Target, chloramphenicol acetyltransferase: MVVFVHIASFTSITGGGEFLMEDFTGLSSGVRVFTGNEDYSGTYLTNPTVPSPYRIPTRSFVQIKKHAIVGANVVILPGVEIGEGAVIGANSLVTKNCKPWTVYFGSPAKAIKRRPSENILALENTLKAKVYDSMGNYIAKEKWS

Starting binder: SSFLAGKGLDLEYILRALEALQKGDYDLFILTRRFNPETNQYEADFELHDLDTGIVYRYRARQREGEEPEIEFLSESQ

Predicted starting complex, target first:
């Protein structure tokens, strides 16, 4: 039940599509998540003041998988999965899925190095053993040592 | 953890609603996510940490499938 999820100030999620953040994820300050797009082809009218059927926006998704961290002022486009343990460097533009345990940077974002997972996953298990008793019941935060 | 831990909660709506309730710079923490089978609702507890004042506000969101979230103020700490 305790999920360890953080969304910093000035970060927004828009577009009307599905947005999911798994446990141990964070969005730093000023992140822009877009889960949908207007039709930019010139076939339809655009913006939210226009009713159907004159406006046909695409509803999509963004998924932030476990242990992924999104840097400040990152822009995430619709249809993107940020893989488990991925890191997105500040000011990046994410246009495609990000591989697990991989550091991305740039506009458009590109893989620049691997992120080791072993210690992070071990620390998660240690922390969970302090957050929950043997029956899976939450332990008060004051007792996490 | 999985999508099931967050399923049925409209975070876009909830974030926008919490921003309207607390105007200022804040960090948001999702403390817990659960499904309540007695009420058939997805539930989540949130903290908003006001970055200017240090005040911590706690809220609970509840949402049935296909409905808008309902947000309840729980507490404020100095």
């Amino acid at each position: 039940m305790v999920v360890f999820v953080h969304i910093a100030s000035f970060t927004s999620i828009t577009g009307g599509g599905e947005f999911l953040m798994e446990d141990f994820t964070g969005l730093s300050s000023g992140v822009r998540v877009f889960t949908g797009n207007e039709d930019y082809s010139g076939t339809y009218l655009t913006n939210p003041t226009v009713p159907s059927p004159y406006r046909i926006p695409t509803r999509s998704f963004v998924q932030i998988k476990k242990h992924a961290i999104v840097g400040a002022n990152v822009v995430i486009l619709p249809g993107v999965e940020i893989g488990e343990g991925a890191v997105i460097g500040a000011n990046s533009l994410v246009t495609k899925n990000c591989k697990p345990w991989t550091v991305y940077f740039g506009s458009p974002a590109k893989a620049i190095k691997r992120r080791p997972s072993e210690n992070i996953l071990a620390l998660e298990n240690t922390l969970k053993a302090k957050v929950y008793d043997s029956m899976g019941n939450y332990i008060a935060k004051e007792k996490w040592s | 953890s999985s999508f099931l831990a967050g399923k049925g909660l409209d975070l876009e709506y909830i974030l926008r609603a919490l921003e309207a309730l607390q105007k200022g710079d804040y960090d948001l923490f999702i403390l817990t996510r659960r499904f309540n089978p007695e009420t058939n609702q997805y539930e989540a507890d949130f903290e908003l940490h006001d970055l200017d004042t240090g005040i911590v506000y706690r809220y609970r969101a509840r949402q049935r499938e296909g409905e808008e979230p309902e947000i309840e103020f729980l507490s404020e700490s100095q």

All structures and binding outcomes here are computer predictions, not measurements.

## Mutant 1

Q: Would F3→A/I30→E make the binder better?

A: Probably not; predicted binding is far worse. Binder I30, on the first strand, lies against target V3 and V5, while F3, in the N-terminal loop, has no lasting contact. The mutant finds no reliable placement, plausibly because a charge suits those valines poorly, though F3→A may contribute. The starting design remains the parent, on which the next mutations are made.

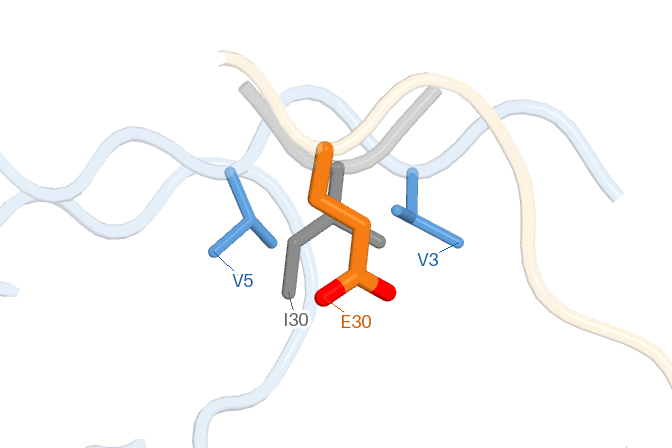
I30→E on the parent's pose near target V3 and V5, with the old side chain gray, the new orange and target residues blue. Dashes in these pictures mark polar contacts in a single prediction; only those that persist from model to model count as bonds in the text.

## Mutant 2

Q: Would ordering S2→G/F3→Y/G6→S give me a better binder?

A: Yes, a better one is predicted. These loop positions previously had no stable contacts. Now Y3 rests on target M1 and forms a backbone hydrogen bond with D23, S6 hydrogen-bonds to target M21's backbone, and G2 grazes target K66. The loop seems to provide an extra anchor, though no single mutation can be credited. This becomes the parent.

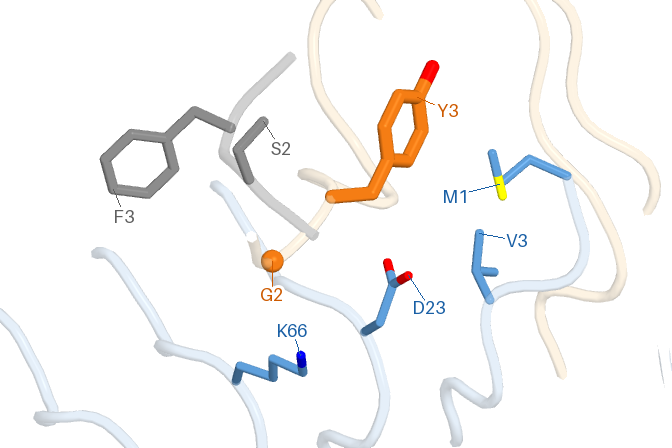
F3→Y/S2→G near target M1, V3, D23 and K66, with the old binder on the new pose.

## Mutant 3

Q: What is the expected outcome of L11→I/D27→M/I30→V?

A: Binding is likely much impaired, and the parent stays. Binder L11, on the first helix, covers target F19; on the strand, D27 hydrogen-bonds to target H6 and the S9 backbone, and I30 meets target V3 and V5. No convincing complex emerges. Methionine cannot reproduce aspartate's polar bonds, but reshaping two hydrophobic contacts could also matter.

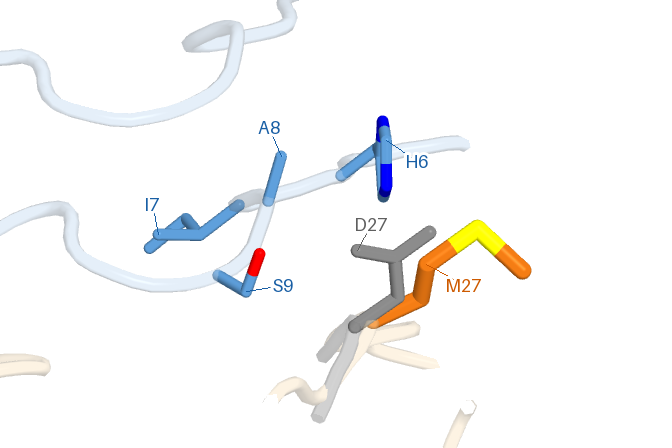
D27→M on the parent's pose near target H6, I7, A8 and S9.

## Mutant 4

Q: How does A5→I/D27→N/R33→Q alter recognition of the target?

A: Predicted recognition worsens greatly, so the parent stands. The binder docks differently. Its loop residue 5 loses target V3 and M21, residue 27 moves from target H6, A8 and S9 to T14 and G15, and strand residue 33 leaves target M1 for I7, A8 and S9. The original strand pairing appears lost, with no one mutation clearly responsible.

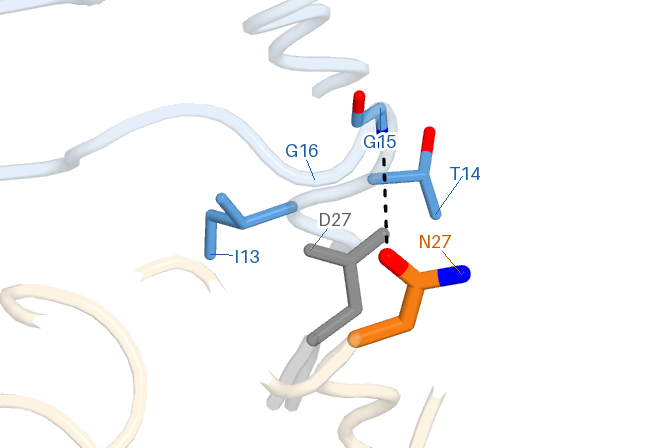
D27→N near target I13, T14, G15 and G16, with the old binder on the new pose.

## Mutant 5

Q: Could you tell me whether L4→A/L28→A makes this a weaker binder?

A: Not weaker; it is predicted to be stronger. Binder loop residue 4 trades target E22 for L20, a more natural partner for a nonpolar side chain. On the strand, A28 gives up leucine's packing against target I7 but keeps the backbone hydrogen bond. Smaller side chains may let loop and strand settle more comfortably, though their shares are unknown. This becomes the parent.

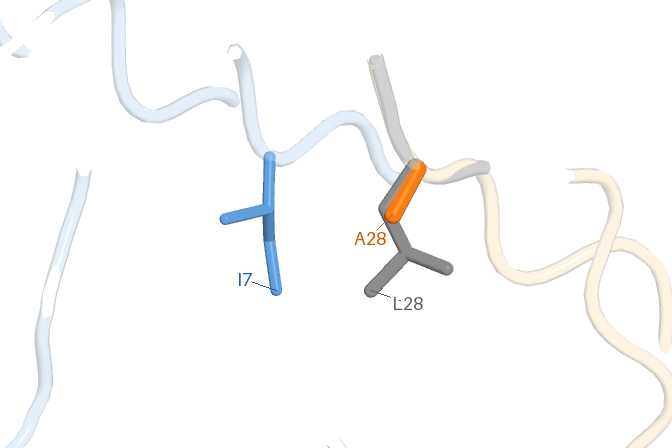
L28→A beside target I7.

## Mutant 6

Q: What would you expect from L11→M/R33→K?

A: Expect much weaker binding; the parent is kept. Binder M11 adds target L20 to leucine's partners F19 and M21, and K33 keeps its backbone bond to target M1 while gaining V3. But the binder shifts: its L15 picks up target I13 and F19, while its Y3 and A4 lose their hold. The gains apparently cannot offset the loosened loop.

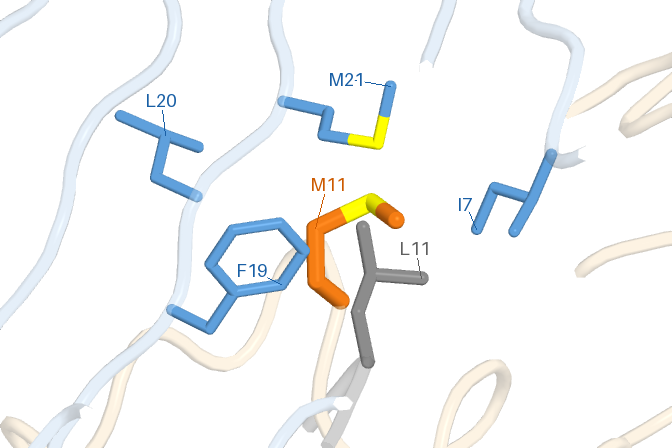
L11→M near target I7, F19, L20 and M21, with the old binder on the new pose.

## Mutant 7

Q: Would A5→R/D25→M/A28→F make the binder better?

A: Probably not; it looks far worse, and the parent stays. Binder A5 nestles against target V3 and E22, D25 lies on target F10 just before the strand, and A28 pairs with target I7. The mutant cannot be placed with confidence. Replacing two alanines with bulky residues may crowd these close backbone contacts.

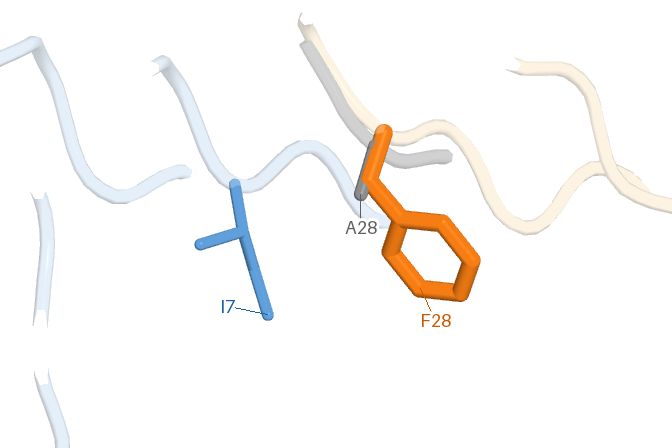
A28→F beside target I7.

## Mutant 8

Q: Would ordering L11→K/L31→M give me a better binder?

A: No, a far worse one is predicted, so the parent remains. Binder L11 covers target F19 and M21, while strand residue L31 bonds to target V3 through its backbone. No dependable binding mode survives. Lysine's charge on that oily patch is a likely cause, though L31→M is not tested alone.

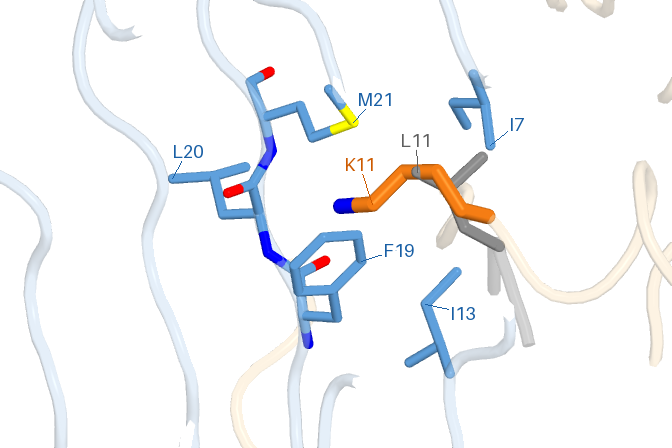
L11→K on the parent's pose near target I7, I13, F19, L20 and M21.

## Mutant 9

Q: What is the expected outcome of D27→Y/L31→F?

A: Binding is likely much impaired, leaving the parent in place. Binder D27 fits against target H6, A8 and S9, and L31 pairs with target V3. With aromatic rings at both positions, no credible complex forms. Tyrosine may be too large for aspartate's polar niche, and phenylalanine may disturb the strand.

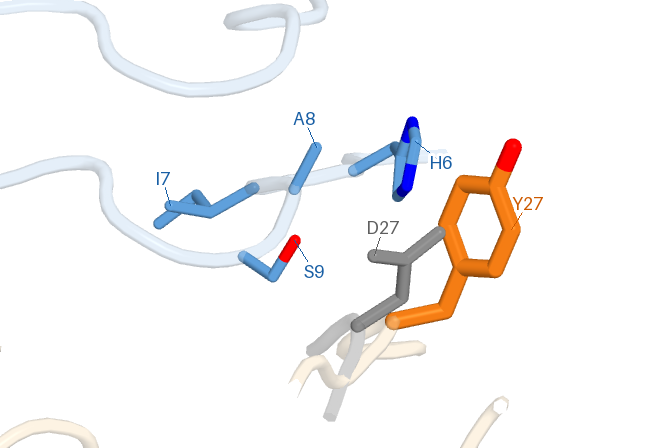
D27→Y on the parent's pose near target H6, I7, A8 and S9.

## Mutant 10

Q: How does Y3→T/Y26→N alter recognition of the target?

A: Predicted recognition worsens sharply, and the parent stands. Binder Y3 holds target M1 and D23, while Y26 begins the strand with a backbone bond to target S9. In the mutant's different arrangement, T3 merely brushes target M1 and Y138, and N26 skims target G16. The rings may help position these backbones.

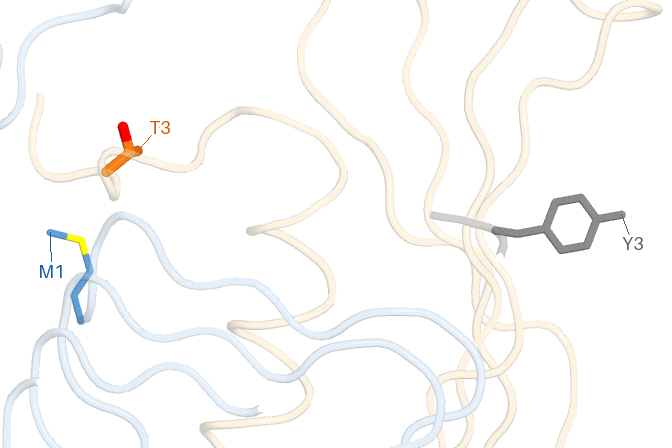
Y3→T near target M1, with the old binder on the new pose.

## Mutant 11

Q: Could you tell me whether A5→E/L51→V makes this a weaker binder?

A: Yes, much weaker by prediction; the parent is kept. Binder residue 5 loses target V3, M21 and E22, and loop residue 51 loses its faint touch on target S9. The binder shifts, and its Y3 and A4 contacts go too. Glutamate may be repelled by target E22, or simply fit poorly.

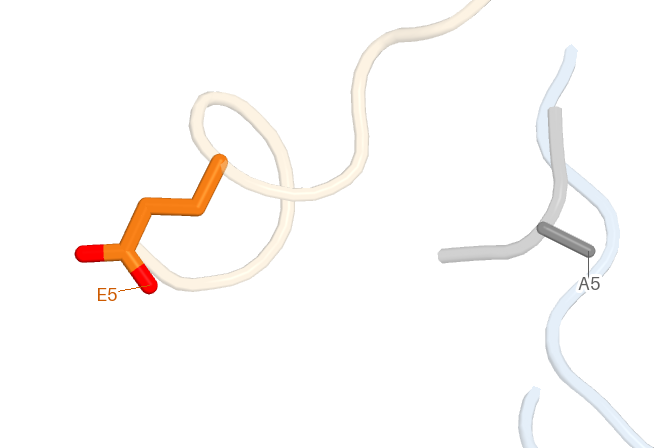
A5→E with the old binder on the new pose and no target residue close enough to draw.

## Mutant 12

Q: What would you expect from S1→W/R16→Q/A28→N?

A: Expect far weaker binding, so the parent stays. Binder S1, at the tip, and R16, on the helix, have no persistent contacts, whereas A28 pairs with target I7. The mutant has no trustworthy placement. Polar asparagine beside isoleucine is one possible cause, but the other mutations cannot be excluded.

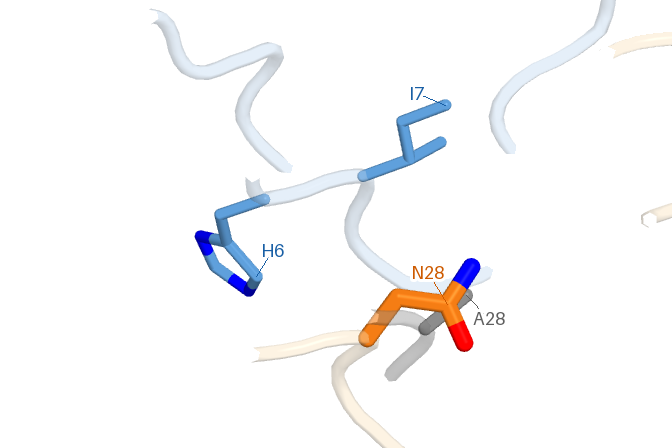
A28→N near target H6 and I7.

## Mutant 13

Q: Would G2→V/Y3→M/K7→I make the binder better?

A: Probably not; it looks far worse, and the parent remains. In the binder's loop, G2 and K7 only graze target K66 and L20 respectively, while Y3 grips target M1 and D23. No reliable complex results. Losing the ring and adding two stiff, branched residues may distort the loop.

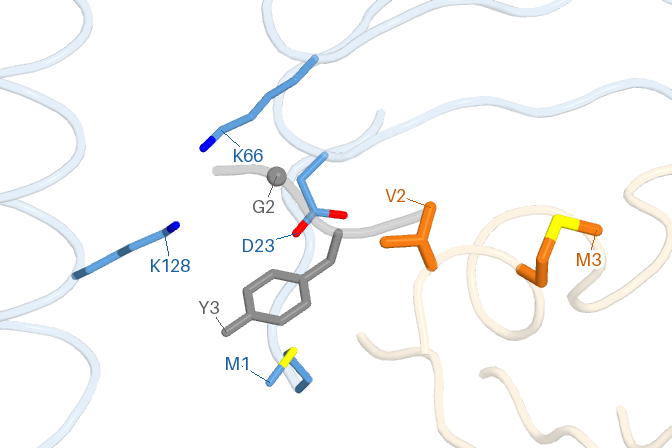
Y3→M/G2→V on the parent's pose near target M1, D23, K66 and K128.

## Mutant 14

Q: Would ordering K7→M/L11→M/E12→W give me a better binder?

A: No, a much worse one is predicted, and the parent stands. Binder M7 still grazes target L20, but M11 loses target F19, and W12 abandons glutamate's contacts with target I13, T14 and the G16 backbone. As the binder shifts, its R33 gains target V3 and a salt bridge to D23, while its Y3 and A4 let go. Both helix and loop appear loosened.

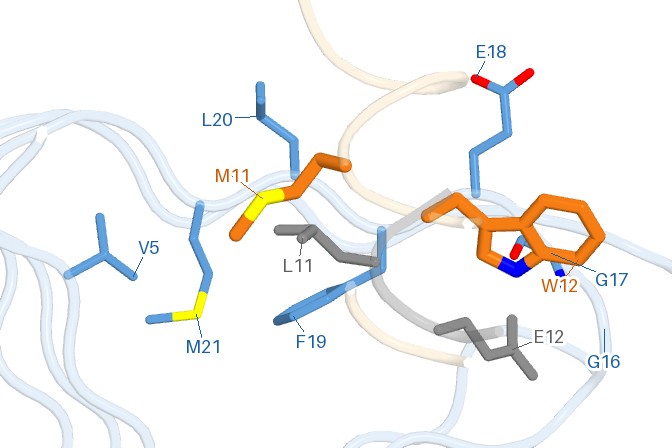
L11→M/E12→W near target V5 and G16 through M21, with the old binder on the new pose.

## Mutant 15

Q: What is the expected outcome of S1→Q/Y3→F/I30→V?

A: Binding is likely much impaired; the parent is kept. Binder residue 1 stays free, and V30 retains isoleucine's contacts with target V3 and V5. F3, however, leaves target M1 and D23 for L20, which binder A4 loses. Tyrosine's hydroxyl may help orient the loop, although the smaller V30 could also contribute.

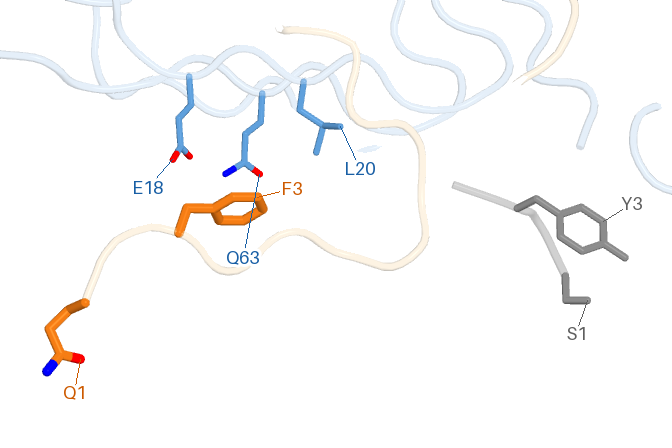
Y3→F/S1→Q near target E18, L20 and Q63, with the old binder on the new pose.

## Mutant 16

Q: How does A5→I/R16→K alter recognition of the target?

A: Predicted recognition worsens, so the parent stays. Binder I5 keeps target V3 and the M21 backbone bond, exchanging E22 for packing on V5 and M21. Binder K16 now brushes target I13 and T14, and S6 gains a bond to target F19's backbone, but T32 loses target V2. These contacts do not readily explain the decline.

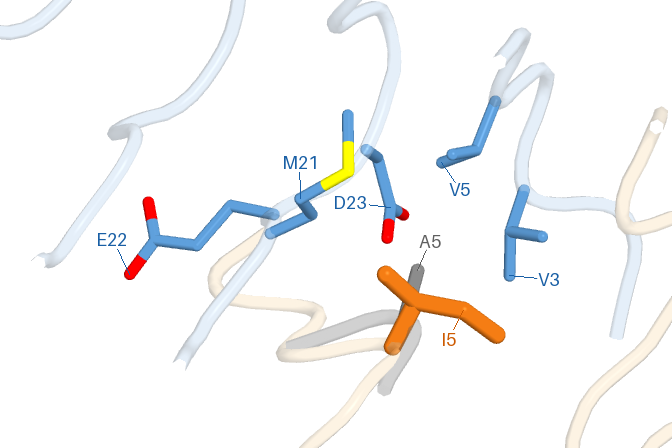
A5→I near target V3, V5, M21, E22 and D23.

## Mutant 17

Q: Could you tell me whether S1→I/K7→R makes this a weaker binder?

A: Yes, it is predicted to be far weaker, and the parent remains. Binder S1 has no regular partner and K7 only skims target L20, yet the mutant finds no convincing placement. The contacts leave this unexplained.

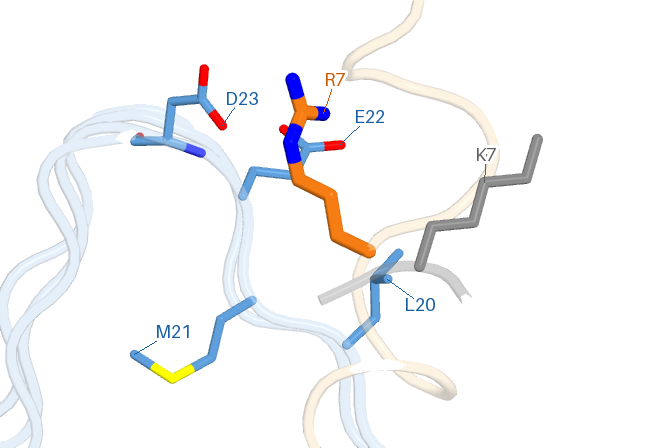
K7→R on the parent's pose near target L20, M21, E22 and D23.

## What the target wants

The best design is mutant 5, carrying S2→G/F3→Y/L4→A/G6→S/L28→A. It is predicted to bind far better than the start, through a confidently modelled interface.

Final binder: SGYAASKGLDLEYILRALEALQKGDYDAFILTRRFNPETNQYEADFELHDLDTGIVYRYRARQREGEEPEIEFLSESQ

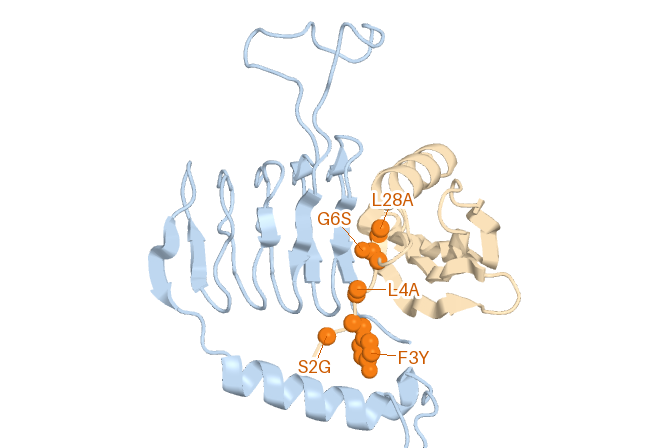
The final complex, with the target pale blue, the binder pale orange and side chains that differ from the start as orange spheres.

The predictions favor a binder strand, residues 26 to 33, paired backbone to backbone with target M1 through S9. It works best here with small, polar D27 beside target H6, alanine at 28 opposite target I7, and hydrophobic I30 over target V3 and V5. On the helix, they favor L11 against target F19 and M21, with E12 hydrogen-bonding to target G16's backbone.

They also favor an N-terminal loop anchored along target L20 through D23, with tyrosine at 3 reaching target M1, followed by compact A4, A5 and S6. Every mutant that replaces Y3 or A5 fares worse than its parent.

Because mutations come in groups, the cautions are inferences: avoid charges at binder positions 5, 11 and 30, bulk at 5, 27 and 28, and extra contacts gained at the cost of the loop's hold.